Nanobody variants against a DUF6451 domain-containing protein

The target is a DUF6451 domain-containing protein from Schistosoma margrebowiei: MENVESFTYLGSIIDEQGGSDADVKARIGKASTAFLQLKNIWNSKQLSTNIKVRIFNTNVKAVLLYRAETWRTTTTTIKKVQVFINSCLRKILNIHWPDTISNSLLWERTNQLPAEEEIRKRR

The starting binder is a nanobody, numbered sequentially rather than by an antibody scheme: EVQLQESGGGLVQAGGSLRLSCAASGSISGALLMGWYRQAPGKQREVVAVIFRNGGPEYVDSVKGRFTISRDNAKNTVYLQMNSLKPEDTAVYYCNVATDGGDLREEWGKGTLVTVSS

A model of the two together, with the target as the first chain:
């Protein structure tokens, strides 16, 4: 019996239960790499926050949410996507411990929707 | 995959102008982000200007009104027109293109030196 745990085909990953969890994990990894590659942008003191967020949306979030309309996954897995996005946005706003803001305020300042809503709108 | 070569740098007097060119070995019409960066001696490479695939240009505050980024997709070339140059603009200037093939891929040019004398 063939046991197909995961394979990358046509830009998606299917786990053995037919869900998208492995694909979501892979997308987070790729988006993390993209975010790190663009560190010269995030570290710029001369680019406005609005420009940085626009670059994030077009170059990191696009990688993260590639084919997200096809995801069949749990709320817990979507929360991992949200945690990644929030981490990036806090770094863009230069927010570090002990300074913190709520997720709602973070999204308002960066003109972001919650990840679950953004994925839903793609369907 | 895409190779980038900058040209147009040189020595120029303060107040002068230069036009930098970044020739790409392949199509740039699909690039997500194109930009110019600079690195002064002893400093980190920093962004100067970017241009989005479907949007206009954006600049760091120190060059707004003096520099203009543009692209010519037919020639696969990105430009940086630099006017009213200051000694503080002295740096090696790098072209960068970011493309999406499922992963973000950055390609960098080799750089062109701009020296602005007082």
């Amino acid at each position: 019996m063939e046991n197909v745990e995961s394979f990358t085909y046509l830009g998606s990953i299917i786990d053995e239960q037919g869900g998208s969890d492995a694909d979501v994990k892979a997308r987070i990894g790729k988006a993390s790499t993209a975010f790190l590659q663009l560190k010269n942008i995030w570290n710029s003191k001369q680019l406005s926050t609005n420009i940085k967020v626009r670059i994030f949306n077009t170059n990191v979030k696009a990688v993260l949410l590639y084919r997200a309309e096809t995801w069949r996954t749990t709320t817990t897995t979507i929360k991992k996507v949200q945690v990644f996005i929030n981490s990036c946005l806090r770094k863009i706003l230069n927010i570090h411990w002990p300074d913190t803001i709520s997720n709602s305020l973070l999204w308002e300042r960066t003109n972001q929707l919650p990840a679950e809503e953004e994925i839903r709108k793609r369907r | 995959e895409v190779q980038l070569q900058e040209s147009g740098g040189g020595l120029v007097q303060a107040g002068g102008s230069l036009r930098l060119s970044c020739a790409a070995s392949g199509s740039i019409s699909g690039a997500l982000l194109m930009g110019w960066y600079r690195q002064a001696p002893g400093k980190q490479r920093e962004v100067v200007a970017v241009i989005f695939r479907n949007g206009g240009p954006e600049y760091v505050d120190s060059v707004k009104g003096r520099f203009t980024i543009s692209r010519d997709n037919a020639k696969n070339t990105v430009y940086l027109q630099m006017n009213s140059l200051k000694p503080e603009d002295t740096a090696v200037y790098y072209c960068n293109v970011a493309t999406d093939g499922g992963d973000l891929r950055e390609e960098w040019g080799k750089g062109t030196l701009v020296t602005v004398s007082s």

Every structure and outcome here is a computed prediction, not a laboratory measurement.

1. Does replacing N with D at binder position 54, a CDR2 site with no steady target contact, disrupt association? No, association is predicted to improve, and this variant becomes the parent sequence. D54 makes no steady contact either, and CDR3 loses contacts with the target's R27, K30 and N59, so the contacts do not explain the gain. A negative charge may suit the neighborhood of the target's R54.

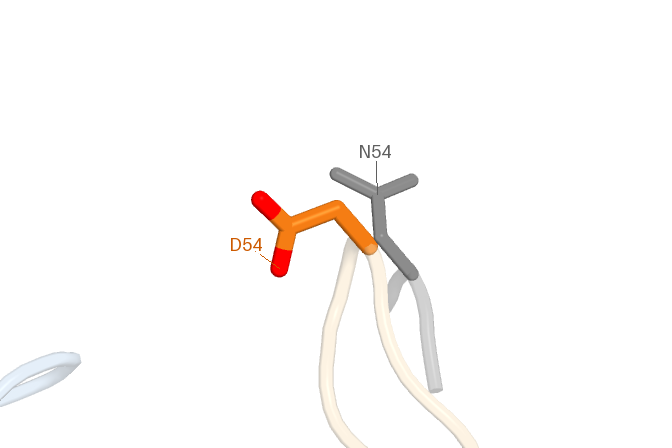
N to D at position 54, with no target residue close enough to draw; close-ups show old side chains in gray, new ones in orange and target residues in blue. Here and below, any dashes link polar atoms that lie close in one sampled model; a bond that most other predictions lack is treated as absent in the text.

2. Would L to A at position 33, together with Y to M at position 59, make the binder better? In CDR1, L33 packs against the target's N59 and shares a backbone hydrogen bond with it, while the binder's Y59 grazes target L47. Probably not; predicted binding looks far worse. The variant has no reliable modelled placement on the target. Shortening L33 may leave a gap, but either replacement could be responsible.

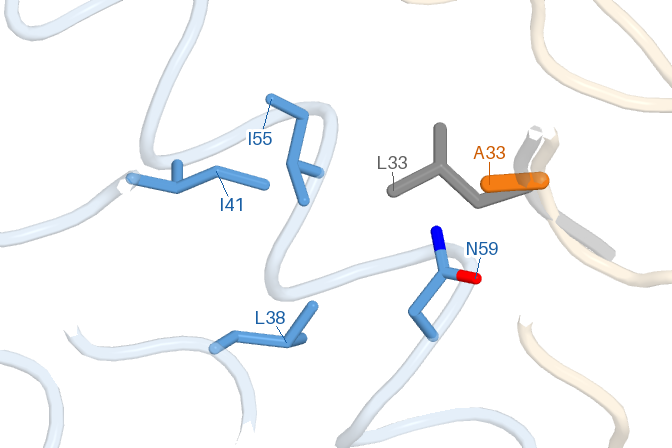
L to A at position 33, overlaid on the parent's pose, with target L38, I41, I55 and N59.

3. What consequence does A to L at position 98 have, where the small CDR3 side chain only brushes the target's N59? Predicted binding becomes much weaker, and no dependable arrangement of the complex emerges. Leucine may be hard to accommodate with CDR3 as it stands in this parent.

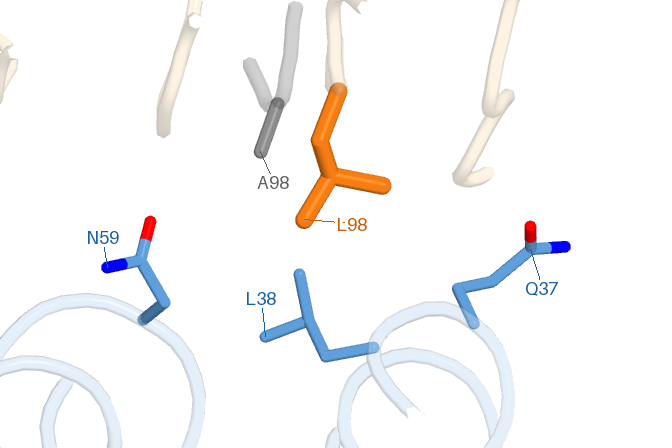
A to L at position 98, with target Q37, L38 and N59.

4. Should V to F at position 50 be avoided, where the CDR2 valine lightly touches the target's I41 and I55? Yes, predicted binding drops steeply, and the binder's placement becomes uncertain. Phenylalanine matches the hydrophobic character of these isoleucines, but its ring is probably too large for the space.

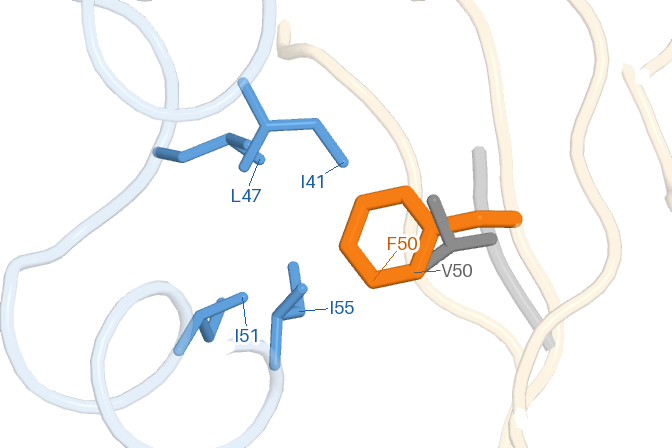
V to F at position 50, with target I41, L47, I51 and I55.

5. Following D to G at position 103 and E to Q at position 106, how does the binder compare with the parent sequence? In CDR3, D103 skims the target's Q37, while E106 packs against it and forms a hydrogen bond. The variant is predicted to bind better and becomes the parent sequence. G103 grazes target V63, and Q106 lies against Q37 and hydrogen-bonds to its backbone. Elsewhere, binder D54 gains a salt bridge with target R54, and binder G102 and L104 regain their contacts with R27 and N59, respectively. Glycine's flexibility or the amide's ability to donate a hydrogen bond may help the loop settle, though neither replacement is tested alone.

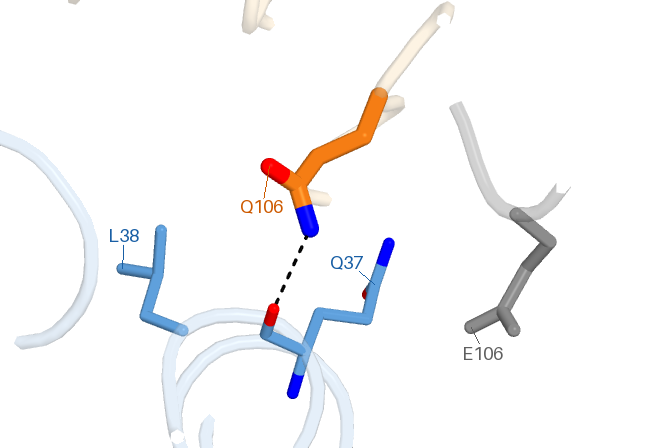
E to Q at position 106, with the earlier binder overlaid on the new pose, beside target Q37 and L38.

6. Is M to L at position 34, a CDR1 site without steady target contact, deleterious? No, it is predicted to be about neutral, and the parent sequence stays. L34 also makes no steady contact, and binder Q106 loses its packing against target Q37. One hydrophobic side chain can plausibly stand in for another away from the interface.

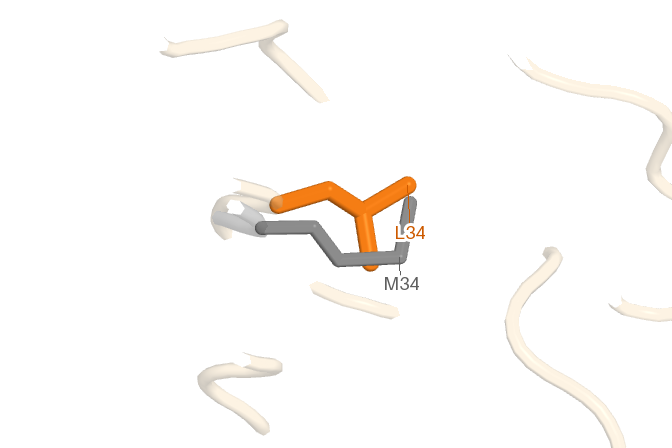
M to L at position 34, with no target residue near enough to draw.

7. Does L to H at position 33, with A to G at position 98, disrupt association? L33 rests against the target's I55 and N59, and A98 just reaches N59. Yes, predicted association is severely disrupted, leaving no trustworthy pose. A polar ring may suit I55 poorly, and glycine may loosen the base of CDR3. Both variants that replace L33 fare badly, but each carries a second change.

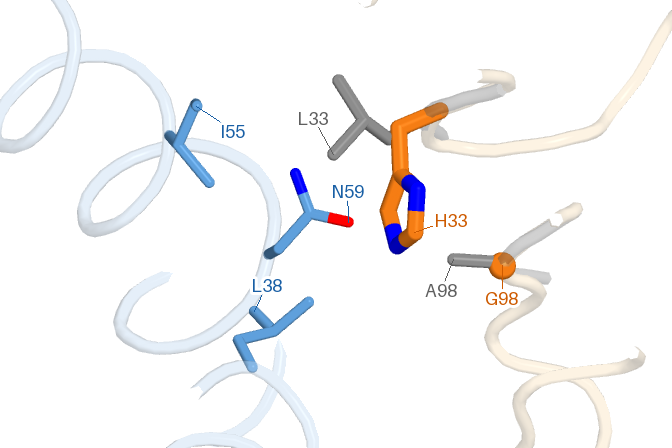
L to H at position 33 and A to G at position 98, overlaid on the parent's pose, with target L38, I55 and N59.

8. Would Y to F at position 59 and Q to R at position 106 make the binder better? Y59 grazes the target's Q46 and L47, while Q106 packs against Q37 and hydrogen-bonds to its backbone. Probably not; predicted binding looks much worse. F59 still brushes L47, and R106 keeps both Q37 interactions while adding packing with L38 and a hydrogen bond to N40. The contacts do not account for the loss. The added positive charge or the missing tyrosine hydroxyl could be the cost.

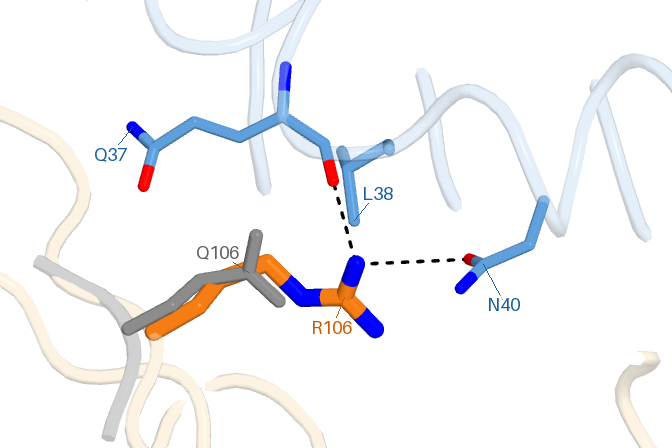
Q to R at position 106, with target Q37, L38 and N40.

9. What consequence do G to D at position 102 and L to I at position 104 have? G102 makes a backbone hydrogen bond to the target's R27, while L104 packs against A34, L38 and N59 and makes a backbone hydrogen bond to Q37. Predicted binding becomes far weaker. D102 forms salt bridges with R27 and K30, but I104 retains only A34 and picks up V63, and binder Q106 loses its hydrogen bond to Q37. Isoleucine's earlier branching or the loss of glycine may reshape the loop, at a price the salt bridges apparently cannot repay.

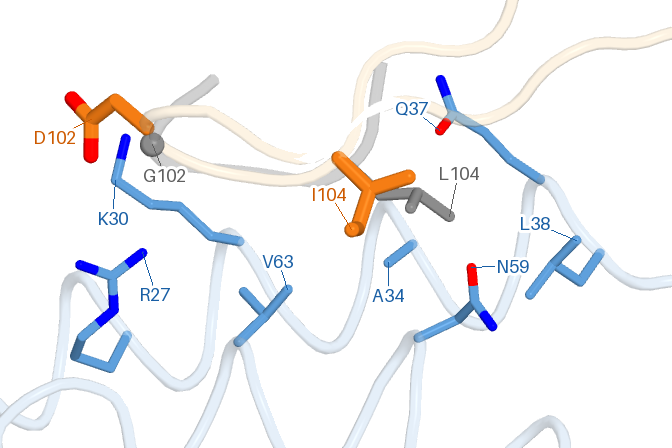
G to D at position 102 and L to I at position 104, with target R27, K30, A34, Q37, L38, N59 and V63.

10. Should V to S at position 50, combined with F to M at position 52, be avoided? V50 lightly touches the target's I41 and I55, and F52 lies against R54 and I55. Yes, predicted binding falls sharply, and the binder finds no well-defined position. Serine is a poor partner for isoleucines and methionine lacks a flat ring, so either could undermine the packing around I55.

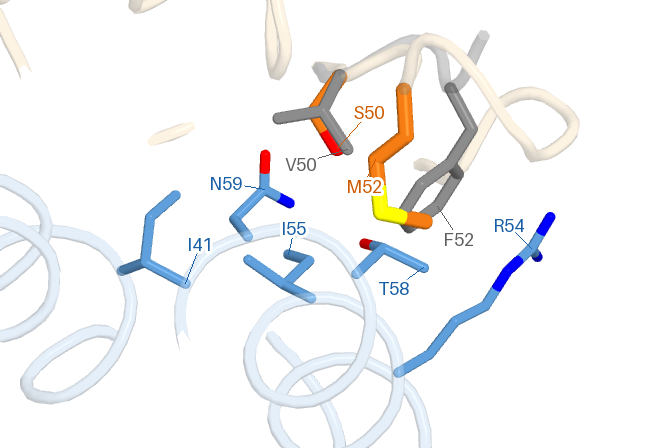
V to S at position 50 and F to M at position 52, with target I41, R54, I55, T58 and N59.

11. Following E to L at position 58, where the CDR2 glutamate packs against the target's I51 and forms a salt bridge with its R54, how does the binder compare? It is predicted to bind far worse than the parent sequence. L58 keeps the I51 contact and binder F52 gains one with target T58, but target R54 loses its salt bridges to both positions 58 and 54. This single replacement suggests that the negative charge matters more here than extra hydrophobic surface.

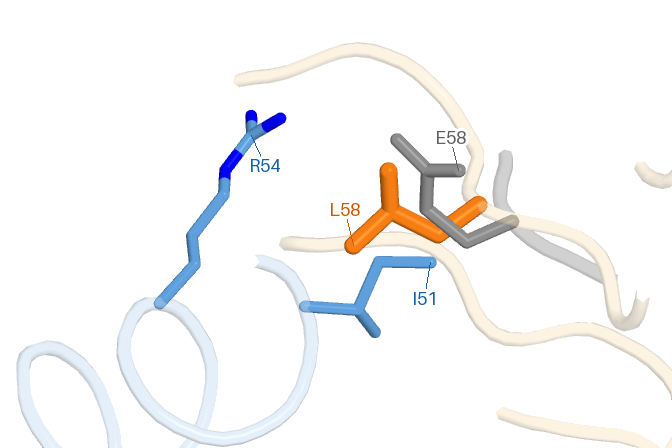
E to L at position 58, with target I51 and R54.

12. Is V to L at position 50, together with E to R at position 58, deleterious? V50 skims the target's I41 and I55, while E58 contacts I51 and pairs with target R54. Yes, it is predicted to be strongly deleterious, with no reliable pose. Arginine would put like charges side by side, and leucine may crowd position 50. Both ideas fit the earlier variants, but this one cannot separate them.

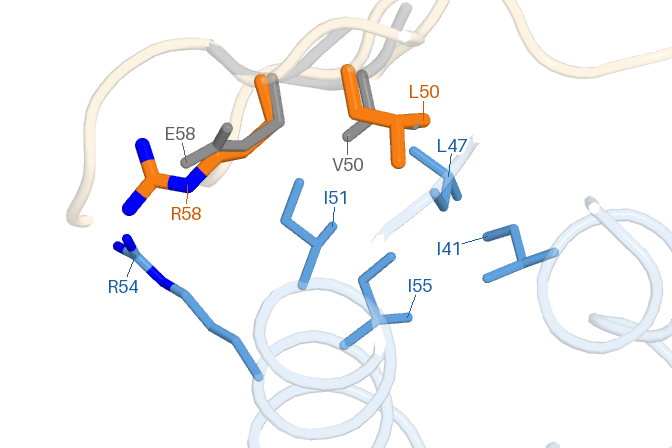
V to L at position 50 and E to R at position 58, with target I41, L47, I51, R54 and I55.

13. Do D to L at position 100 and R to I at position 105, two CDR3 sites without steady target contact, disrupt association? No, predicted association is promoted, and the variant becomes the parent sequence. L100 now packs against the target's V63 and Y66, while I105 still makes no steady contact. Covering this hydrophobic patch is a likely source of the gain, although I105 could contribute indirectly.

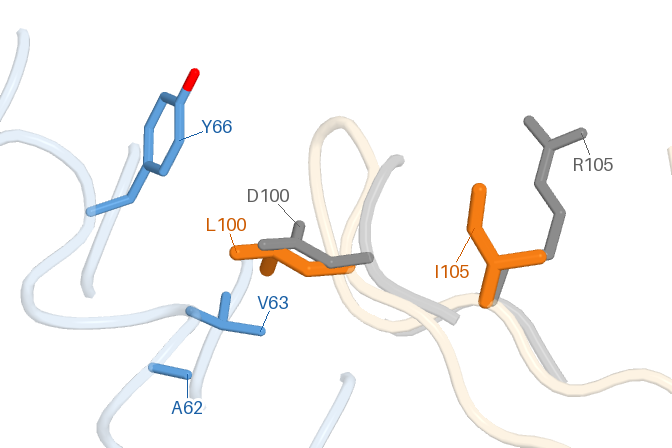
D to L at position 100 and R to I at position 105, with target A62, V63 and Y66.

14. Would F to S at position 52 and L to R at position 100 make the binder better? F52 rests on the target's R54 and I55, and L100 on V63 and Y66. Probably not; predicted binding looks far worse. S52 merely grazes R54, R100 only brushes A62, and binder D54 loses its salt bridge. Giving up two hydrophobic contacts for polar side chains probably explains the drop, though their shares are unknown.

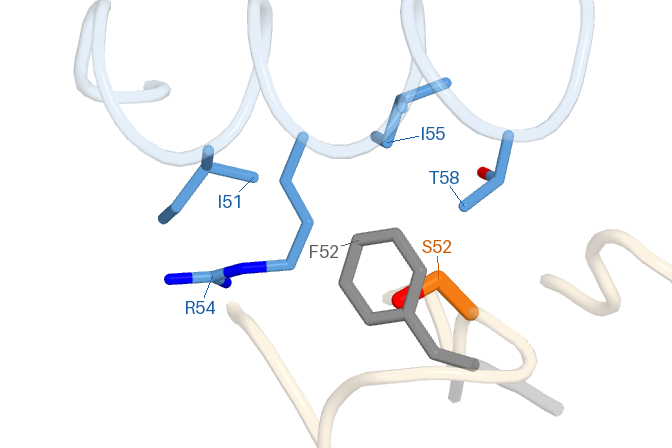
F to S at position 52, with target I51, R54, I55 and T58.

15. What consequence does A to L at position 98 have in the current parent sequence, where A98 still only brushes the target's N59? Essentially none; predicted binding is about the same, and the parent stays. L98 packs against target L38 and binder L104 gains V63, but binder Y37 loses its contact with I41 and Q106 its hydrogen bond to Q37. Gains and losses may cancel. The contrast with variant 3 suggests that the intervening CDR3 replacements make leucine tolerable.

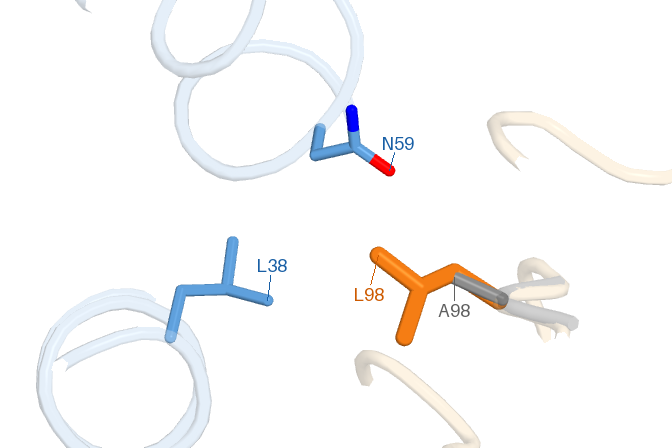
A to L at position 98, with target L38 and N59.

The best design is variant 13, predicted to bind far better than the start. It carries N to D at position 54, D to L at 100, D to G at 103, R to I at 105 and E to Q at 106.

Its sequence is: EVQLQESGGGLVQAGGSLRLSCAASGSISGALLMGWYRQAPGKQREVVAVIFRDGGPEYVDSVKGRFTISRDNAKNTVYLQMNSLKPEDTAVYYCNVATLGGGLIQEWGKGTLVTVSS

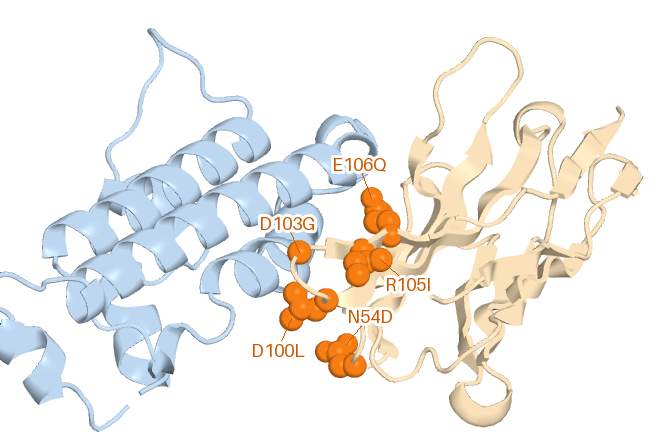
The whole final complex, with the target in pale blue, the binder in pale orange and side chains that differ from the start as orange spheres.

What does this target want from a binder? The predictions favor hydrophobic side chains of the right shape along its helices: binder L33 and F52 against I55, L32 against N59, L104 against A34, L38 and N59, and L100 against V63 and Y66. They also favor acidic residues at binder positions 54 and 58, near target R54. In the final model, D54 makes that salt bridge while E58 packs against I51. Backbone hydrogen bonds link binder G102 to target R27, and binder L104 and Q106 to target Q37. The framework residues Y37, V47, V60, D61 and S62 together cover target N40, I41, Q46 and L47, though no variant tests them.

The clearest replacements to avoid, by these predictions, are a bulky ring at position 50 and loss of the acid at position 58. Evidence from paired replacements also argues for keeping L33, F52, Y59, L100, G102 and L104. Leucine at position 98 is at best neutral, and extra salt bridges or hydrogen bonds do not by themselves ensure better predicted binding.